# Tuning a minibinder against ATP synthase subunit delta

The target is ATP synthase subunit delta from Bacteroidota, and the sequence used here may represent one domain of it.

Target sequence: MNQSKIAVRYAKAFFEVARDQHLLDVAKTDMEKVAGACRQSDFKLLLESPVVKTSRKKAILQQIFQNTLNNLTIKFLVMLAHNKREVYLPDIARDFIQQYFDDKGIKAAKVVTASKLDTKTQDRLEQVIAEMFKTELELTTETNPEIKGGFIIRVGDQQIDASVSSKLKRIKRQFMDTTI

Starting minibinder, 66 residues: DPRLEAQFEKMRPFNRALRFLERAARRVREEGATPANRAELRLAKRVFRKEDRKFDEMVKEQQKKQ

Folding the sequences together gives this model.
């Protein structure tokens, strides 16, 4: 079976269970925390290790997450380890979050800037972009010091030119005035 | 998350021991079972069993409270 199909199938199964229990929003928040944990080298070591027994991996998942995740999510992670599918967890979390956004009609938007955006500017950008596309957004930011001037905005597959909106132009000018 | 970060910190000795064990095992496999490589692997196994026992005790203590 293709590895991407395995992760999609588990993500879909967990999505359906969480939806049926009215826990989709909680499960989405939990999967974001799991995705963050999967970026930690120590956690990846544990997931990928052939020398750590299945029973120990189940206990580690319980111990690490017992105070931060909903019990439904912990049960899912433990079931993955039981079935020896824990190595797919990064892909499963990513696929769940994507399915959540698809279900809610939320578009992903990314802003790349030379310096860190403050919270006020980030909120204003999210609002303006959401109004332009008439949709809810999930906005993420990234800092790249090598960008020369302004910021780069991507929504879905499209890159947005700030000149297409007077509100974006104003925010861009204010950002440029407070940085270099 | 601060609580998640705290759990990762508690796991660092276990993860250090695991890395040591995997490195020592790889060295025997790839460079051969020299006296030095065998001694290193024995040490790594001892260190890992100690950390694995500490984790097992921690899990048992948590299960008593549930």
């Amino acid at each position: 079976m293709n590895q991407s199909k395995i992760a999609v199938r588990y993500a879909k199964a967990f999505f359906e269970v969480a939806r049926d229990q009215h826990l989709l929003d909680v499960a989405k928040t939990d999967m974001e925390k799991v995705a963050g944990a999967c970026r930690q080298s120590d956690f990846k070591l544990l997931l990928e290790s052939p020398v750590v027994k299945t029973s120990r991996k189940k206990a580690i998942l319980q111990q690490i997450f017992q105070n931060t995740l909903n019990n439904l999510t912990i049960k899912f992670l433990v079931m993955l380890a039981h079935n020896k599918r824990e190595v797919y967890l990064p892909d499963i979390a990513r696929d769940f979050i994507q399915q959540y956004f698809d279900d809610k009609g939320i578009k992903a938007a990314k802003v790349v800037t030379a310096s860190k955006l403050d919270t006020k500017t980030q909120d204003r950008l999210e609002q303006v972009i959401a109004e332009m596309f008439k949709t809810e957004l999930e906005l993420t930011t990234e800092t790249n010091p090598e960008i020369k001037g302004g910021f780069i905005i991507r929504v879905g597959d499209q890159q947005i030119d700030a000149s297409v909106s007077s509100k974006l132009k104003r925010i861009k000018r204010q950002f440029m005035d407070t940085t270099i | 998350d601060p609580r998640l970060e705290a759990q990762f910190e508690k796991m660092r000795p276990f993860n250090r021991a695991l890395r040591f064990l995997e490195r020592a095992a790889r060295r025997v496999r790839e460079e051969g079972a020299t006296p030095a490589n065998r001694a290193e692997l024995r040490l790594a196994k001892r260190v890992f069993r100690k950390e694995d026992r500490k984790f097992d005790e921690m899990v048992k203590e948590q299960q008593k409270k549930q």

The site is largely helical. Its nonpolar surface includes target Ala37, Phe43, Leu45, Leu46, Ile60, Ile64 and Phe65, with charges supplied by Lys33, Asp42 and Arg56. Target loops add Gln40, Ser49 to Val52, and Gln66 to Thr68. The binder's first helix makes most of the starting contacts, while its second meets the target between Arg56 and Gln63.

All structures and binding changes here are computed predictions, not measurements. Each round mutates the parent sequence, meaning the best design so far, and is compared with it.

## Round 1: K10Y+E22Q+R42E

Problem: What is the impact of K10Y+E22Q+R42E on predicted binding strength?

Solution: Predicted binding strength decreases, so the parent sequence stays. In the binder's first helix, Gln22 keeps the hydrogen bond that Glu22 makes to target Ser49 but loses target Val51. Binder Met11 also loses target Ile64. Binder positions 10 and 42 have no lasting contact with the target before or after, and the decline cannot be assigned to any single mutation.

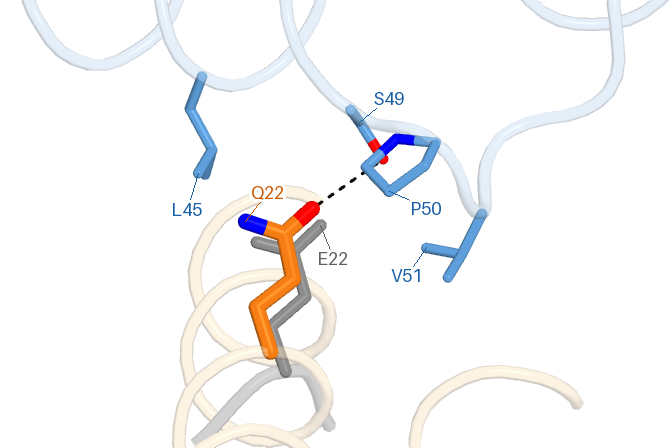
E22Q near target Ser49 and Val51, with the old side chain gray, the new one orange and target residues blue. These views use one predicted model apiece and draw its polar contacts as dashes; only those that persist from model to model count as bonds in the text.

## Round 2: Q7N

Problem: If we introduce Q7N, should we expect the binder to improve?

Solution: Yes, improvement is expected, and Q7N is carried forward. In the first helix, binder Gln7 hydrogen-bonds to target Gln63. Asn7 instead bonds to the backbone of target Gln63, Ile64 and Gln66, still resting against Ile64. Farther along, binder Leu18 and Leu21 gain target Ser49 and Val51, respectively. The shorter side chain may let the helix settle better, so the new hydrogen bonds need not be the cause.

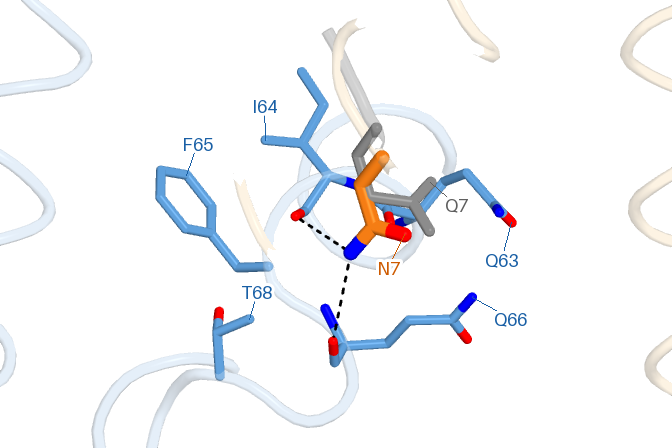
Q7N beside target Gln63, Ile64 and Gln66.

## Round 3: L18F

Problem: Hypothetically, would L18F make this binder worse at binding the target or better?

Solution: Much worse, by prediction, and the mutation is dropped. Binder Leu18, in the first helix, lies against target Leu45, Ser49 and Val52. Phe18 keeps these and adds Leu46, but binder Leu21 loses target Val51 and binder Glu22 loses target Leu45. The rigid ring may fit at its neighbors' expense.

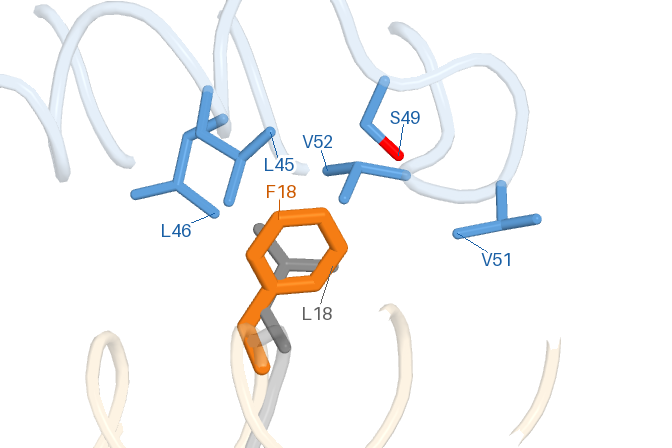
L18F among target Leu45, Leu46, Ser49 and Val52.

## Round 4: M11L+F14Y+K45Q

Problem: Would the M11L+F14Y+K45Q variant bind more weakly than the parent sequence, or more strongly?

Solution: More strongly, the prediction says, and all three mutations are kept. In the first helix, binder position 11 shifts from target Ile60 to Ile64, while Tyr14 retains the old ring's contact with target Ile60 and adds Leu46. Binder position 45, in the second helix, stays off the interface. Elsewhere, binder Asn15 gains target Leu46, and binder Gln62 hydrogen-bonds to target Gln66. Better coverage of the nonpolar surface is a plausible cause, though the credit belongs to the set.

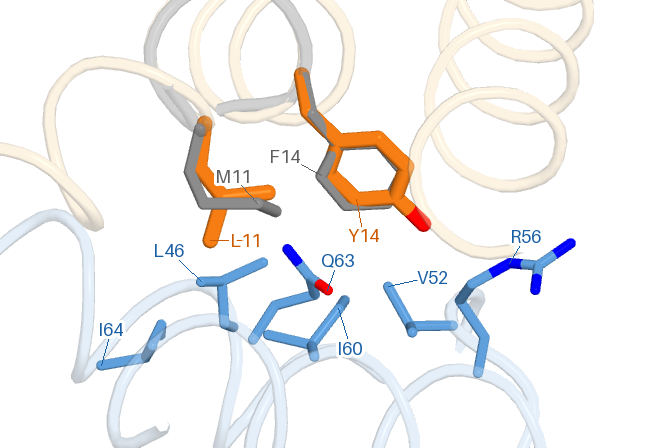
M11L+F14Y near target Leu46, Ile60 and Ile64.

## Round 5: Y14H

Problem: How does Y14H affect predicted binding strength?

Solution: Predicted strength falls sharply, so Tyr14 stays. Binder Tyr14 lies against target Leu46 and Ile60, whereas His14 only grazes Arg56 and Ile60. Binder Asn15 also loses target Leu46. The smaller, more polar ring probably covers this hydrophobic patch poorly.

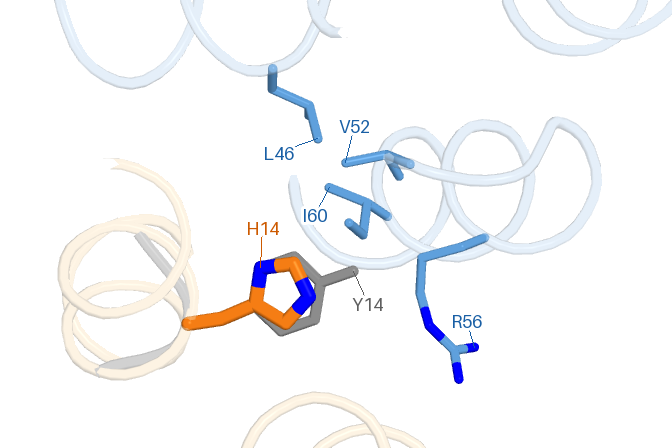
Y14H with target Leu46, Arg56 and Ile60.

## Round 6: L4Y

Problem: Should we expect the binder to improve with L4Y?

Solution: No, expect a decline, and Leu4 remains. Early in the first helix, binder Leu4 nestles against target Ile64 and Phe65. Tyr4 keeps both and extends to target Ala37 and Gln40, while binder Phe8 trades target Ala37 for Asp42. The larger ring may compete with Phe8 for space.

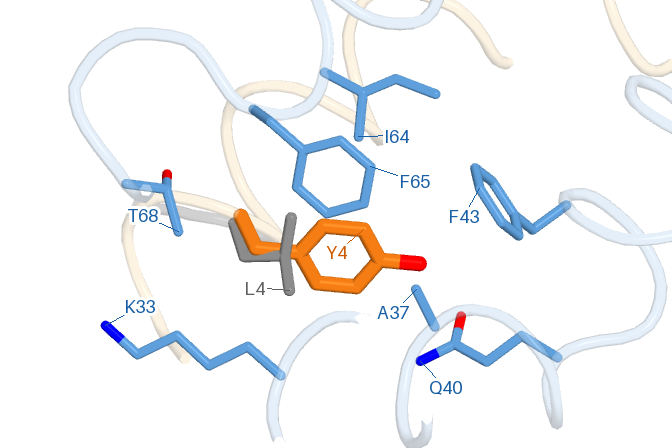
L4Y among target Ala37, Gln40, Ile64 and Phe65.

## Round 7: F8V

Problem: Would F8V make the binder worse at binding the target, or better?

Solution: Far worse in the prediction, so it is discarded. From the first helix, binder Phe8 spans target Ala37, Phe43 and Ile64. Val8 makes only glancing contact with target Gln40, Asp42 and Ile64. Valine is hydrophobic too, but apparently too short to fill this space, and it is less at home in a helix.

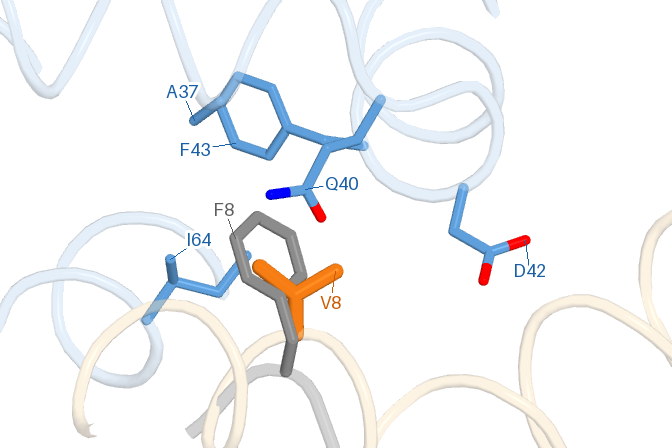
F8V facing target Ala37, Phe43 and Ile64.

## Round 8: R19H

Problem: Would the R19H variant be a weaker or stronger binder than the parent sequence?

Solution: Probably neither; predicted binding is roughly equal, and Arg19 stays. In the first helix, binder His19 replaces arginine's salt bridge to target Asp42 with a hydrogen bond and still touches target Leu45. A polar partner seems sufficient here.

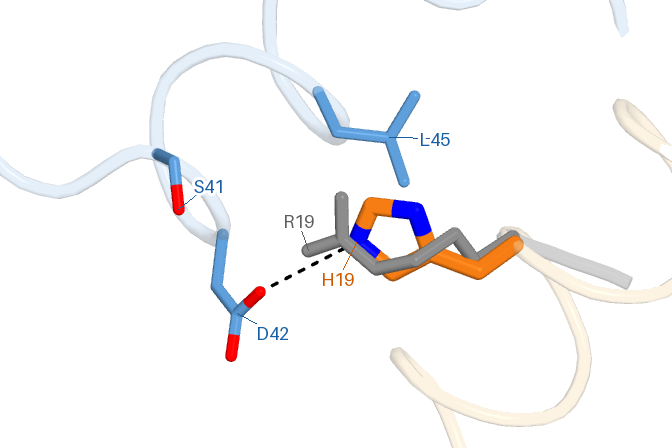
R19H beside target Asp42 and Leu45.

## Round 9: R3N+L18M+M58K

Problem: What does R3N+L18M+M58K do to predicted binding strength?

Solution: Predicted strength drops greatly, and none is kept. Binder Asn3 loses arginine's hydrogen bond to the backbone of target Asn67. Binder Met18 keeps target Leu45, Ser49 and Val52 but misses Leu46. In the second helix, binder Lys58 gives up methionine's contact with target Gln63. The salt bridge from binder Asp1 to target Lys33 also disappears. These scattered losses may add up, but their shares are unknown.

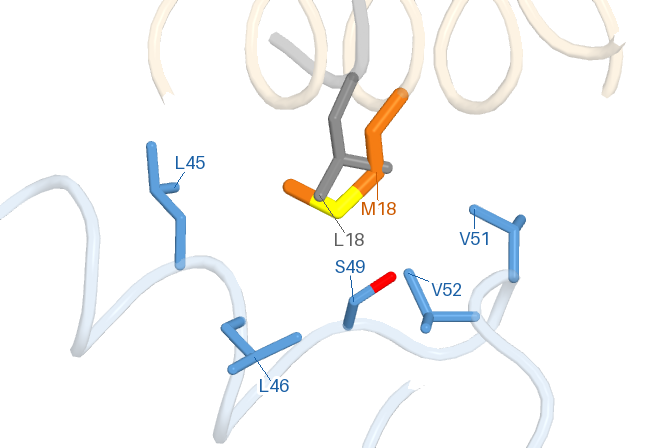
L18M near target Leu45, Leu46, Ser49 and Val52.

## Round 10: R3L

Problem: If we introduce R3L, is improvement expected?

Solution: No, expect no meaningful change, and Arg3 remains. At the start of the first helix, binder Arg3 bonds to the backbone of target Asn67 but sits near target Lys33, another positive charge. Leu3 instead leans on target Asn67 and Thr68. New packing and relief from repulsion may offset the lost bond.

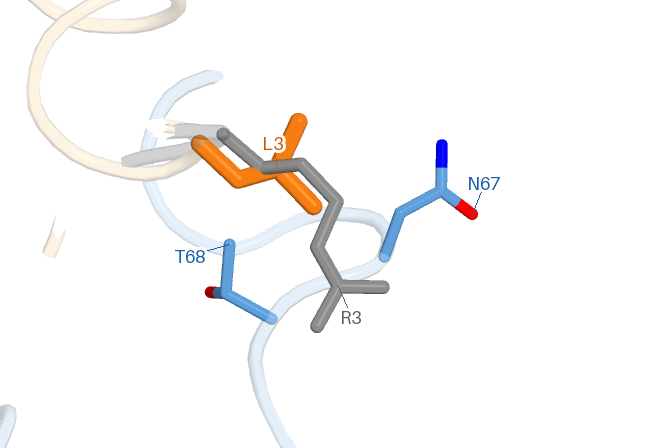
R3L beside target Asn67 and Thr68.

## Round 11: N15F

Problem: Hypothetically, would N15F make binding worse or better?

Solution: Better, as modelled, and Phe15 joins the parent sequence. Midway along the binder's first helix, both Asn15 and Phe15 touch target Asp42 and Leu46. Binder Phe8 gains target Gln40, while binder Tyr14 loses target Leu46. The unchanged partners at position 15 explain little, but a phenyl ring plausibly buries the target leucine better than a small amide does.

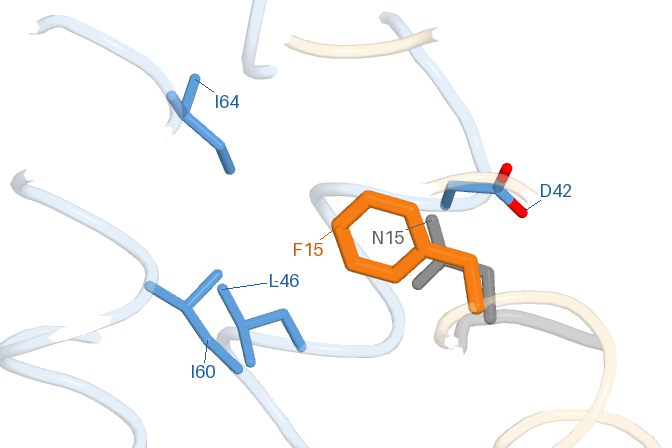
N15F facing target Asp42 and Leu46.

## Round 12: N7A

Problem: Would the N7A variant bind more weakly than the parent sequence, or more strongly?

Solution: Probably neither; the predictions are about level, so Asn7 stays. Binder Ala7 still touches target Ile64 but loses the hydrogen bonds to the target backbone, and binder Arg12 loses its salt bridge to target Asp42. Those bonds appear dispensable in this setting, suggesting that asparagine's advantage over glutamine may lie in its size.

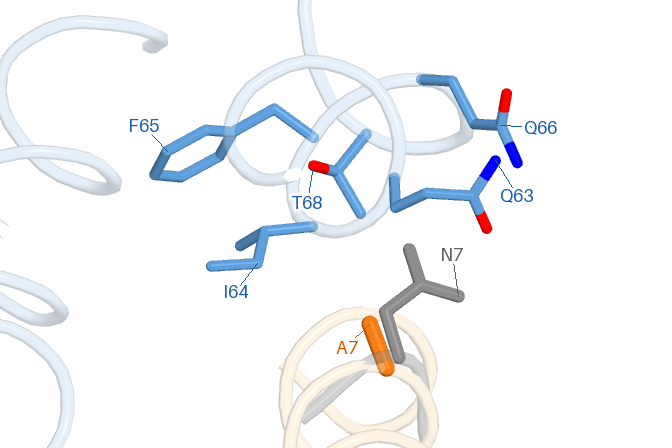
N7A near target Gln63, Ile64 and Gln66.

## Round 13: D52T

Problem: What is the impact of D52T on predicted binding strength?

Solution: Predicted strength is essentially unaffected, and Asp52 stays. In the second helix, binder Thr52 replaces a salt bridge to target Arg56 with simple packing. Binder Tyr14 gains target Arg56, and binder Phe48 gains target Val51. These contacts may compensate, as may binder Asp56, which also pairs with target Arg56.

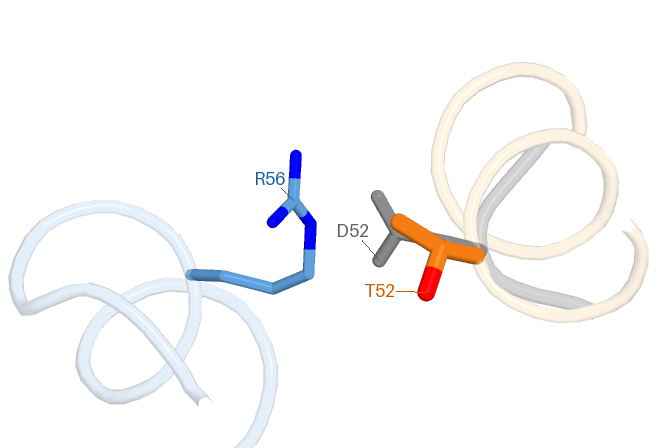
D52T beside target Arg56.

## Round 14: R19N

Problem: Should we expect R19N to improve the binder?

Solution: No, little change is expected, and the parent sequence stands. Binder Asn19 loses arginine's hydrogen bond to target Ser41, turns the salt bridge with target Asp42 into a hydrogen bond, and keeps target Leu45. As with histidine, a full positive charge seems unnecessary.

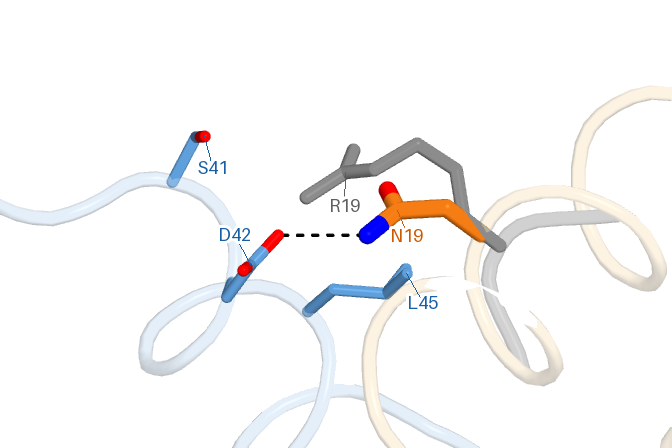
R19N with target Ser41, Asp42 and Leu45.

## Round 15: E22Q

Problem: Would E22Q alone make binding worse or better?

Solution: Neither, according to the prediction, so Glu22 remains. In this parent sequence, binder Glu22 rests on target Leu45. Gln22 instead hydrogen-bonds to target Ser49 and touches Val51, apparently an even trade. This hints that E22Q alone does not explain round 1, although the surrounding sequence now differs.

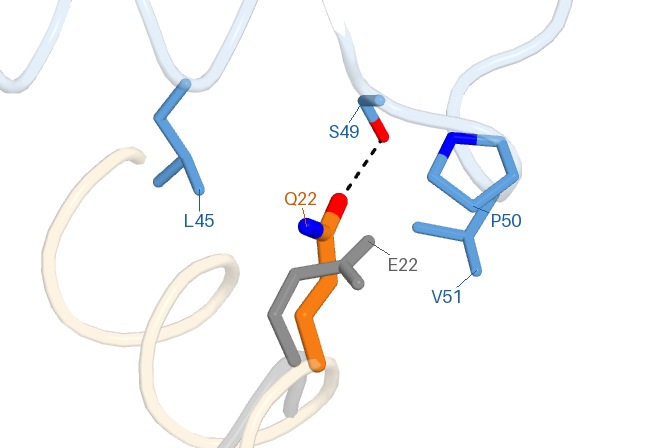
E22Q near target Leu45, Ser49 and Val51.

## Round 16: D1M+F15Q+L18Y

Problem: Would D1M+F15Q+L18Y give weaker or stronger binding than the parent sequence?

Solution: Weaker binding is predicted, and the set is dropped. At the binder's N-terminus, Met1 touches target Lys33 without aspartate's salt bridge. Binder Gln15 keeps target Asp42 but loses Leu46. Binder Tyr18 keeps target Leu45 and Val52, adding Leu46 and a hydrogen bond to Ser49. The decline fits earlier results at binder positions 15 and 18, but no mutation is isolated.

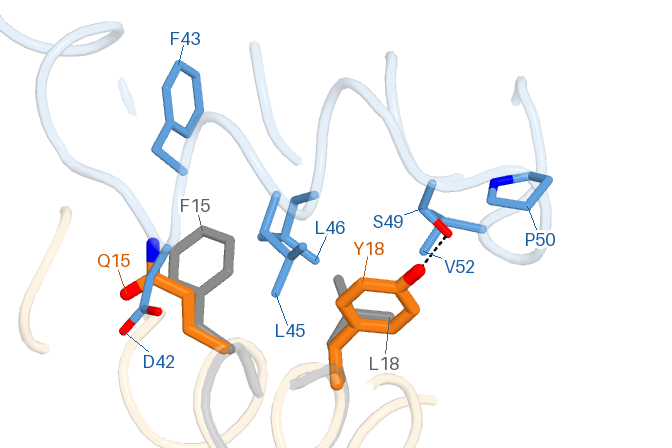
F15Q+L18Y among target Asp42, Leu45, Leu46 and Ser49.

## Round 17: N7I+F8L+F55M

Problem: How does N7I+F8L+F55M affect predicted binding strength?

Solution: Predicted strength decreases steeply, so the parent sequence stays. Binder Ile7 touches target Ile64 without asparagine's hydrogen bonds. Binder Leu8 keeps target Gln40 but loses Ala37, Phe43 and Ile64. In the second helix, binder Phe55 covers target Arg56, Ala59, Ile60 and Gln63, whereas Met55 reaches only Ile60. Binder Leu4 also leaves target Ile64 and Phe65. Removing both rings probably erodes the hydrophobic interface, though the three effects cannot be separated.

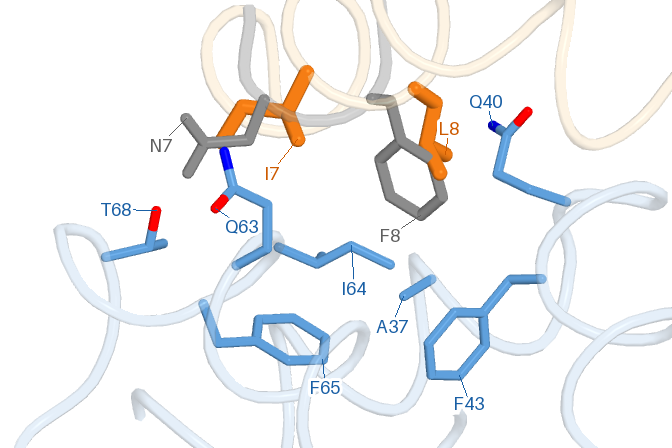
N7I+F8L near target Ala37, Gln40, Phe43 and Ile64.

## Round 18: R3Q

Problem: If we introduce R3Q, should we expect the binder to improve?

Solution: No, expect about the same binding, and Arg3 is retained. Binder Gln3 loses the hydrogen bond to the backbone of target Asn67 but lies against Asn67 and Thr68. As with leucine, contact with this loop seems an adequate substitute.

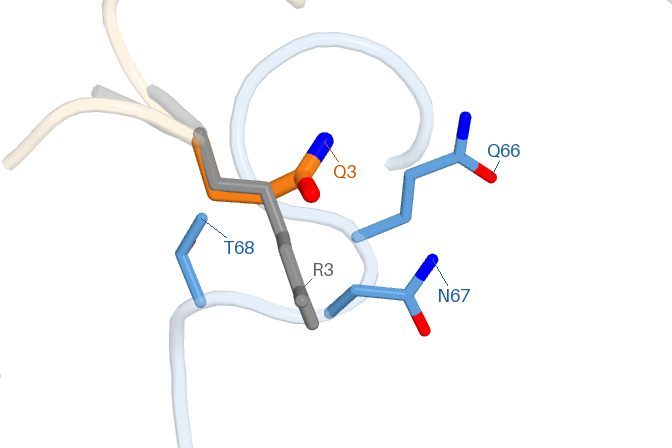
R3Q beside target Gln66, Asn67 and Thr68.

## The resulting design

The best design comes from round 11 and carries Q7N+M11L+F14Y+N15F+K45Q. Its predicted binding is far better than that of the starting design, and its interface is modelled with confidence.

Final sequence: DPRLEANFEKLRPYFRALRFLERAARRVREEGATPANRAELRLAQRVFRKEDRKFDEMVKEQQKKQ

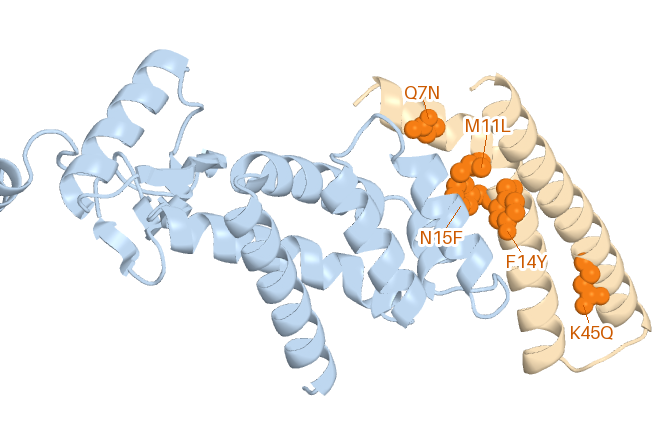
The whole final complex, with the target pale blue, the binder pale orange and side chains that differ from the start as orange spheres.

## What this target wants from a binder

The predictions favor a closely fitted hydrophobic face on the binder's first helix. Large aromatic side chains suit its center: binder Phe8 against target Ala37, Phe43 and Ile64, binder Tyr14 against target Ile60, and binder Phe15 against target Leu46. Leucine is favored on the flanks, at binder positions 4 and 18. Binder Leu11 and the second helix's Phe55 extend this surface, although neither is tested alone.

Polar positions look more forgiving. A compact residue, asparagine or alanine, suits binder position 7, and positions 3, 19, 22 and 52 each tolerate the single replacements tried. The best design keeps salt bridges to target Lys33, Asp42 and Arg56, but those from binder Arg19 and Asp52 can each be lost at little predicted cost.

The predictions argue against shrinking binder Phe8, placing histidine at position 14, or putting aromatic rings in place of the leucines at 4 and 18, where reaching more target residues comes with weaker predicted binding.